Side-chain swaps in a minibinder against RecR

The target is the Toprim domain of recombination protein RecR from Clostridium perfringens.

Target sequence: DIICVVEQPKDIMTMEKVKEFNGLYHVLHGTISPMQGRGPQDIRIRELVARMSGDVKEVIVATNPTIEGEATAMYISKILKPLDVKVTRIAAGIP

Starting binder, the first reference: GFSKEQVIELVSAFVKFFDYDDFDDDDEDGRKIKRALREIKNDPDLRKWFYENLPEYKEYLDEVQ

The predicted pose of the binder on its target:
């Protein structure tokens, strides 16, 4: 089973328009941004980790191609690494 | 190139939530972080910002080539 991680609910619609994807989505509702005062605890990363207890084989991290999105993707890759889940990074909305 | 704002954001995230052990030798994320550290090391304004705001992490600037 595959979960696609996006920053905001609207990003689901963007992914549906440009990508052929038939898995589940996880919405973070933000990005890691030290300048904005947001750390991992301020977005739904804990909830993402909790979902890894199921039959998830792959996580696609589709945060936006911004520094905040990249930092968020780096962090998610780090925390999922010990869970033996395939982690793939793509840019949201890019074919 | 990174803007000064982008360098600050990336390096701040790195020191708060990562360290070099989180990245393999050929990891693209690690290369981006090293590039940003080099930009800090080579820019007097960014270097001053770093020492004023992140003095406990100064070894990261010493280690980057």
């Amino acid at each position: 089973d595959i979960i696609c991680v996006v920053e905001q609910p609207k990003d689901i619609m963007t992914m549906e328009k440009v990508k052929e994807f038939n898995g589940l989505y996880h919405v973070l509702h933000g990005t890691i941004s030290p300048m904005q005062g947001r750390g991992p605890q301020d977005i739904r990363i804990r909830e993402l980790v909790a979902r890894m207890s199921g039959d998830v084989k792959e996580v696609i991290v589709a945060t936006n191609p911004t520094i905040e999105g990249e930092a968020t993707a780096m962090y998610i890759s780090k925390i999922l690494k010990p869970l033996d889940v395939k982690v793939t990074r793509i840019a949201a909305g890019i074919p | 190139g990174f803007s000064k704002e982008q360098v600050i954001e990336l390096v701040s995230a790195f020191v708060k939530f990562f360290d070099y052990d989180d990245f393999d030798d050929d990891d693209e994320d690690g290369r981006k972080i090293k590039r940003a550290l080099r930009e800090i090391k080579n820019d007097p304004d960014l270097r001053k910002w770093f020492y004023e705001n992140l003095p406990e992490y100064k070894e990261y600037l010493d280690e980057v080539q």

All structures and binding outcomes here are computed predictions, not measurements.

Design 1 makes the swap F17M. In binder helix 1, F17 rests against target I32, G39, P40 and Y75, and its backbone hydrogen-bonds to target K78. Is F17M a gain or a loss for binding?

Prediction: Seemingly a large loss. The binder has no reliable placement, which suggests that a flexible methionine cannot replace the broad ring here.

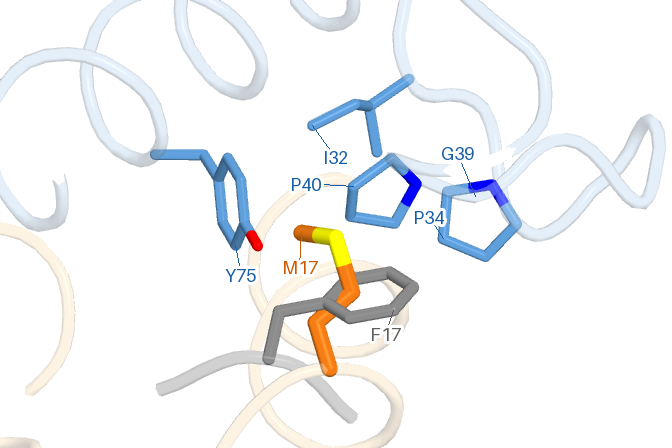
F17M near target I32, P40 and Y75, with the old side chain gray, the new one orange and target residues blue. Throughout, dashed lines are the polar contacts of just the one model drawn; the text counts only contacts that most of the models share.

Design 2 carries E9H. E9, in binder helix 1, hydrogen-bonds to target S33 and the M35 backbone, touches I67 and lies near the like-charged E68. What is the binding outcome?

Prediction: A large reduction. No convincing complex forms, perhaps because histidine cannot reproduce the carboxylate's hydrogen bonds.

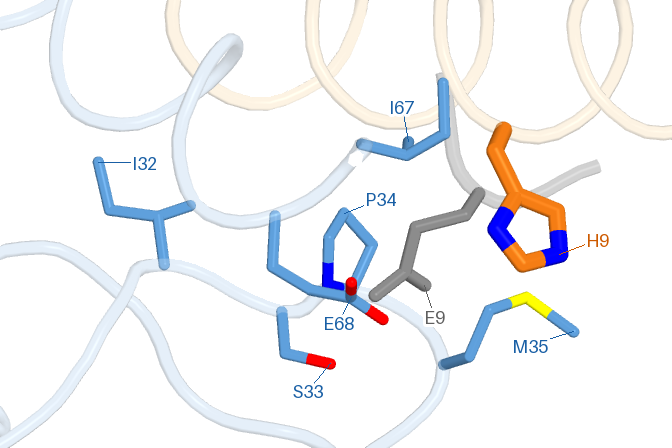
E9H beside target S33, M35, I67 and E68.

Design 3 tries D29R in binder helix 2, where D29 touches target M74 and forms a salt bridge with target R89. Is binding lost?

Prediction: Yes, it declines sharply. The binder's position becomes uncertain, plausibly because attraction to R89 turns into repulsion.

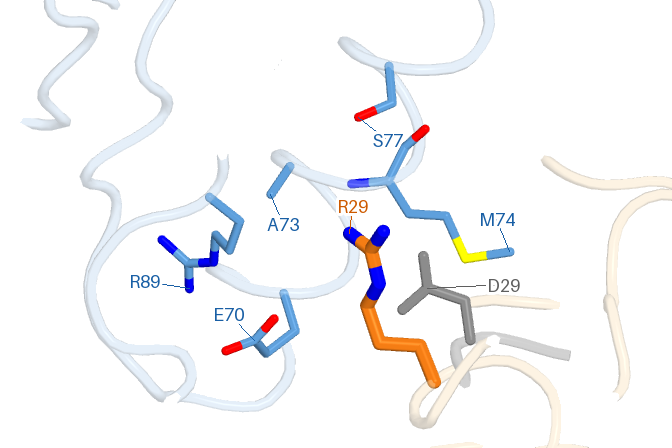
D29R with target E70, M74 and R89.

Design 4 introduces A13R in binder helix 1, where alanine sits against target P34. Would you call this a gain or a loss?

Prediction: Seemingly a heavy loss. No dependable bound arrangement emerges, and arginine is probably too large for the space.

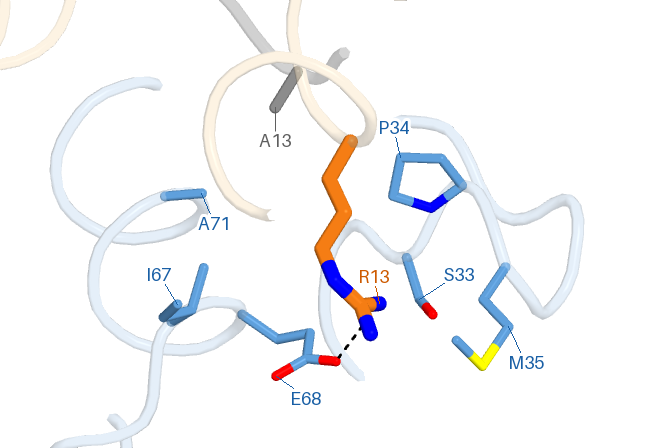
A13R near target P34, I67 and A71.

Design 5 makes E9N, replacing the binder glutamate that hydrogen-bonds to target S33 and M35. What happens to binding?

Prediction: A large reduction, with no clear docking position. Asparagine can form hydrogen bonds, but may lack the reach or charge needed here.

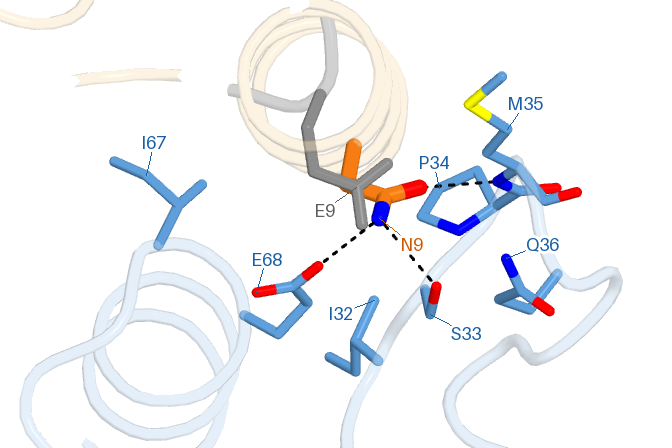
E9N with target S33, M35 and E68.

Design 6 carries Q6K in binder helix 1, where glutamine leans on target I67. Is binding lost?

Prediction: Yes, it falls steeply. The binder cannot be placed with confidence, a result that the original I67 contact does little to explain.

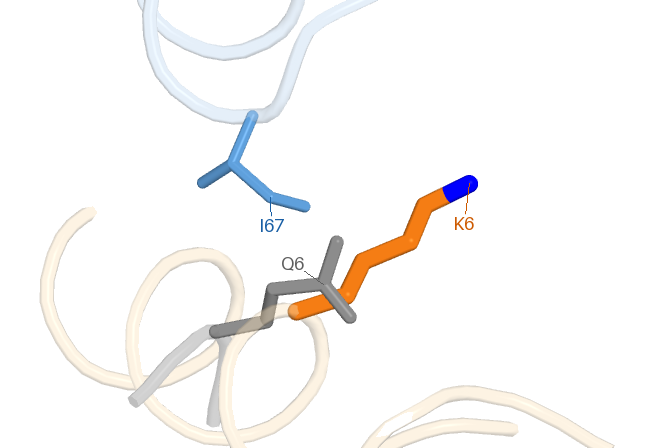
Q6K beside target I67.

Design 7 tries E9Y, again at the binder glutamate that meets target S33, M35 and I67. Is it a gain or a loss, in your view?

Prediction: Seemingly a large loss, leaving no trustworthy complex. With histidine and asparagine faring as badly, the target loop appears to favor glutamate's hydrogen-bonding geometry despite the nearby E68.

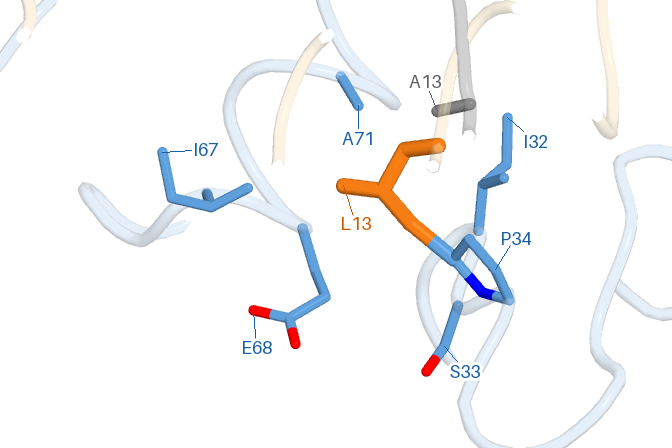
E9Y near target S33, M35 and I67.

Design 8 makes A13L, replacing the binder methyl group that touches target P34. What is the binding outcome?

Prediction: A large reduction, with no settled binding mode. Both leucine and arginine do poorly, pointing to size as the likely problem.

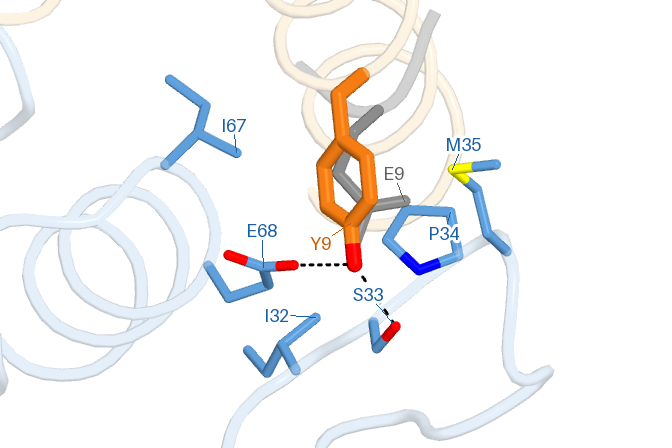
A13L with target I32, P34 and A71.

Design 9 introduces F18M in the binder loop after helix 1, where F18 contacts target M74, Y75 and K78. Is binding lost?

Prediction: No, it is gained, and this design becomes the reference. M18 keeps M74 and Y75 but gives up K78. A flexible hydrophobic chain may fit this patch more comfortably than a rigid ring.

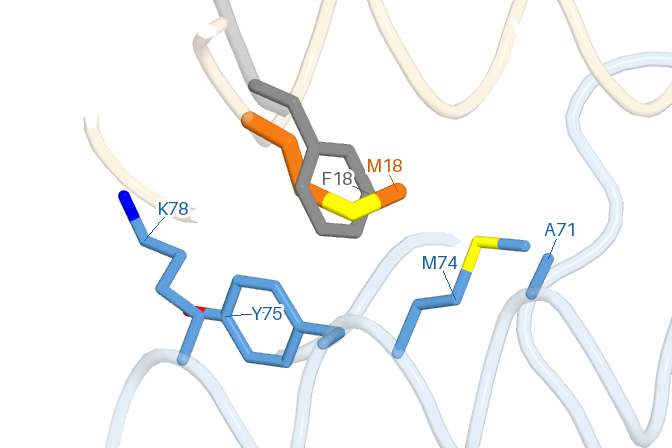
F18M beside target M74, Y75 and K78.

Design 10 adds Q6E to the new reference, at the binder glutamine that touches target I67. Is this a gain or a loss?

Prediction: Seemingly neither, so Q6 stays. E6 still touches I67. Glutamate closely matches glutamine in shape, so lysine's earlier trouble may reflect its length or positive charge.

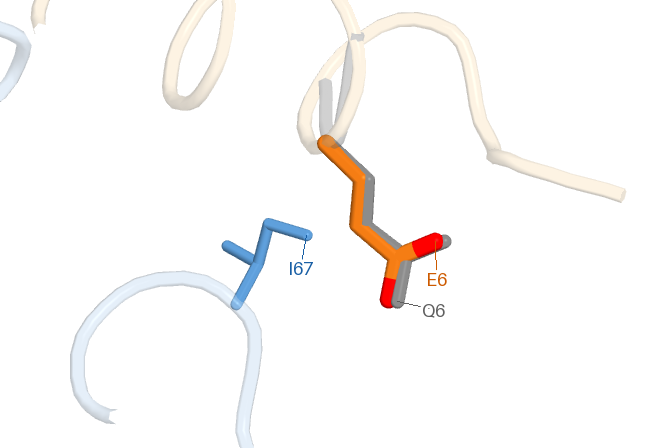
Q6E next to target I67.

Design 11 carries K16Q in binder helix 1, where lysine only grazes target P34. What is the effect on binding?

Prediction: A reduction, so K16 stays. Q16 also grazes P34, but two salt bridges disappear elsewhere: binder D22 with target K78, and binder D24 with target K81. K16 may help position that acidic binder loop.

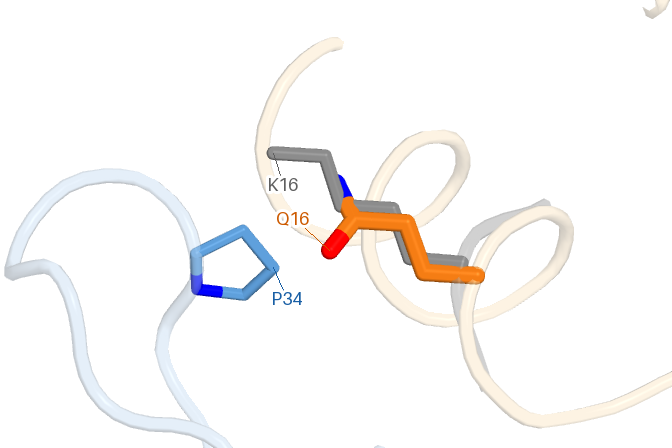
K16Q near target P34.

Design 12 tries S12T in binder helix 1, where serine lies against target P34. Is binding lost?

Prediction: No, it is preserved, though the swap is not kept. T12 holds the same contact, and its extra methyl apparently adds little.

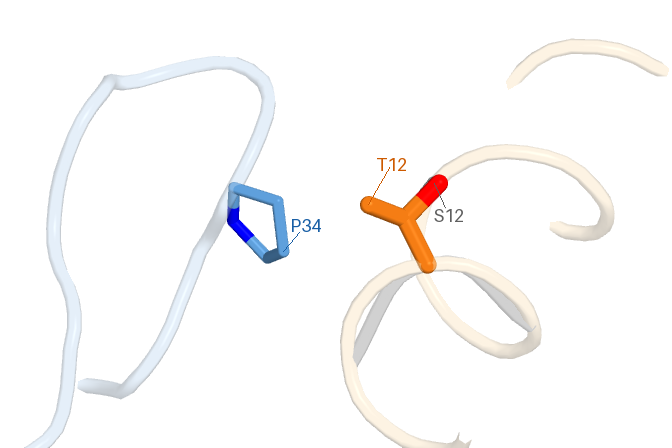
S12T beside target P34.

Design 13 makes I8K in binder helix 1, where isoleucine contacts target M35. Would you expect a gain or a loss?

Prediction: Seemingly a gain, and I8K joins F18M in the reference. K8 still contacts M35, so the contacts alone do not explain the benefit. Lysine may offer its carbon chain to M35 while its charged tip stays in water.

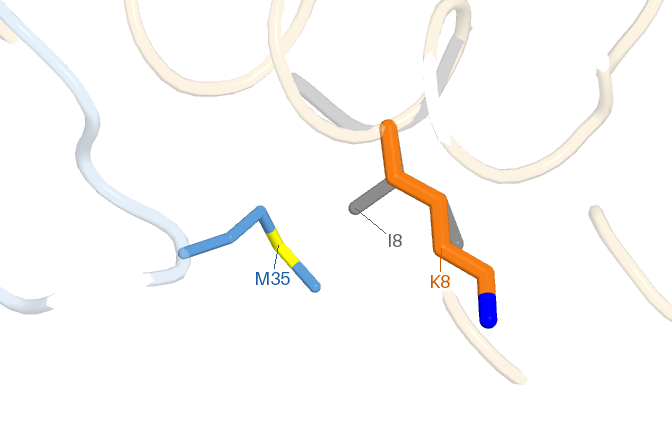
I8K next to target M35.

Design 14 introduces K48R in binder helix 3, at a lysine with no lasting target contact. What is the binding outcome?

Prediction: No meaningful shift, and the reference stands. R48 does not engage the target either, and keeping the charge probably leaves its surroundings much the same.

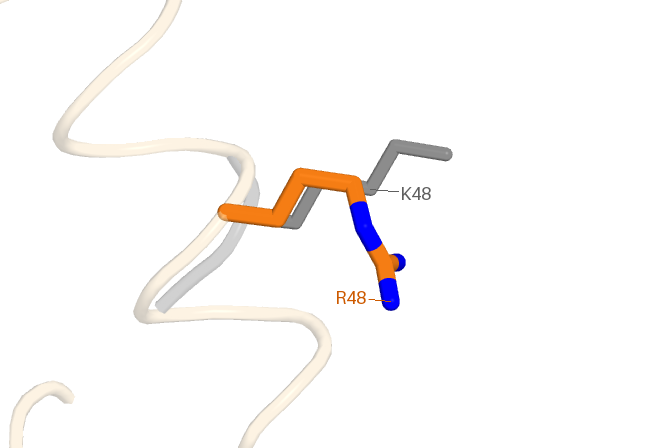
K48R, with no target residue near enough to draw.

Design 15 carries F2L in the binder's opening loop, where phenylalanine rests on target I67. Is binding lost?

Prediction: No, it improves, and F2L enters the reference. L2 keeps the I67 contact, while binder E9 now also touches target E68. The smaller side chain may let helix 1 settle more snugly.

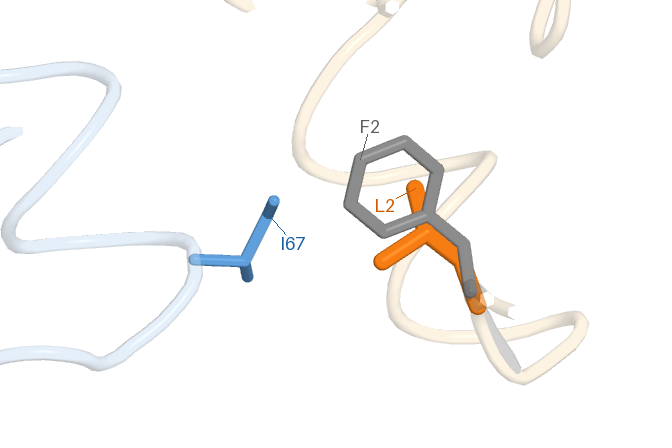
F2L beside target I67.

Design 16 tries F17T, replacing the binder ring that spans target I32, G39, P40 and Y75. Is it a gain or a loss?

Prediction: Seemingly a large loss, so F17 stays. T17 reaches only P40 and Y75, and the backbone hydrogen bond to target K78 is gone. Binder K8, E9 and L10 lose packing against target M35, S33 and I67 respectively, while binder M18 picks up target K78, and binder K32 and I33 pick up target M74. Together with F17M, this suggests that the ring anchors helix 1.

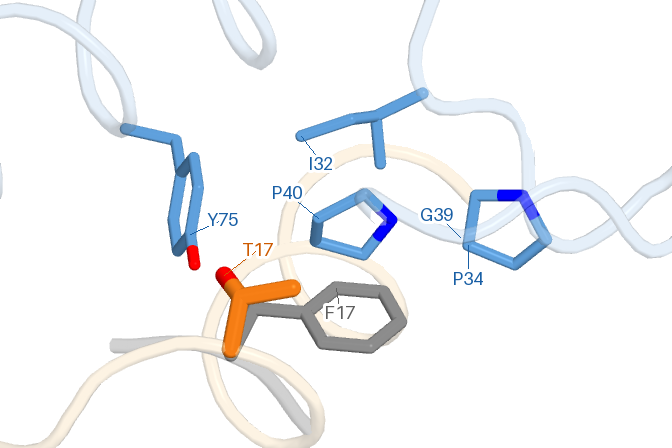
F17T with target I32, G39, P40 and Y75.

Design 17 makes D29Y, at the binder aspartate that touches target M74 and pairs with target R89. What happens to binding?

Prediction: A large reduction, and the swap is dropped. Y29 touches target A73 and M74 but makes no salt bridge. Binder M18 and I33 gain contacts with target K78 and M74 respectively, while binder W49 leaves target M35. Both swaps at this position remove the negative charge, for which extra packing seems a poor substitute.

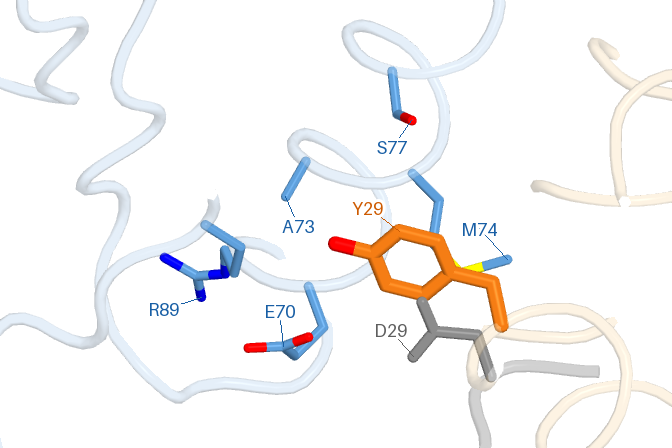
D29Y near target A73, M74 and R89.

The best overall is design 15, F2L/I8K/F18M, which is predicted to bind far better than the start and has a confidently modelled interface.

Final sequence: GLSKEQVKELVSAFVKFMDYDDFDDDDEDGRKIKRALREIKNDPDLRKWFYENLPEYKEYLDEVQ

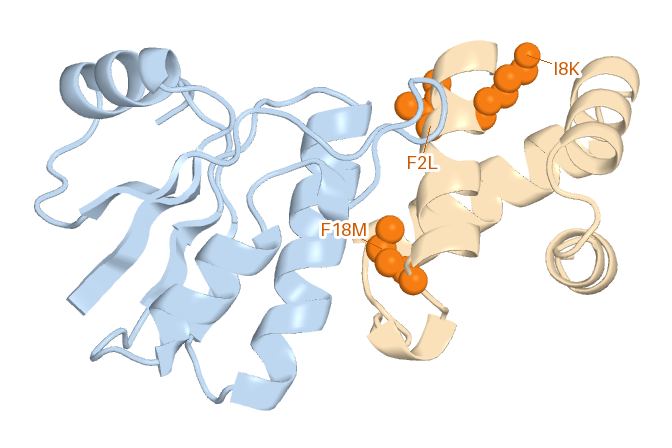
The final complex, with the target pale blue, the binder pale orange and the side chains of F2L/I8K/F18M as orange spheres.

The predictions favor a binder built around an aromatic ring and two acids. Binder F17 covers target I32, G39, P40 and Y75, binder E9 hydrogen-bonds to target S33 and M35, and binder D29 pairs with target R89. They also favor a small alanine at binder position 13 against target P34, and lysine at 16, possibly for indirect support. Salt bridges from binder D22 and K32 to target K78 and E70 are present too, though no swap tests them directly.

Around that core, predicted binding benefits from leucine at binder position 2, lysine at 8 and methionine at 18, and tolerates glutamate at 6 or threonine at 12. The predictions argue against bulk at 13, lysine at 6, and giving up the ring at 17 or the acids at 9 and 29.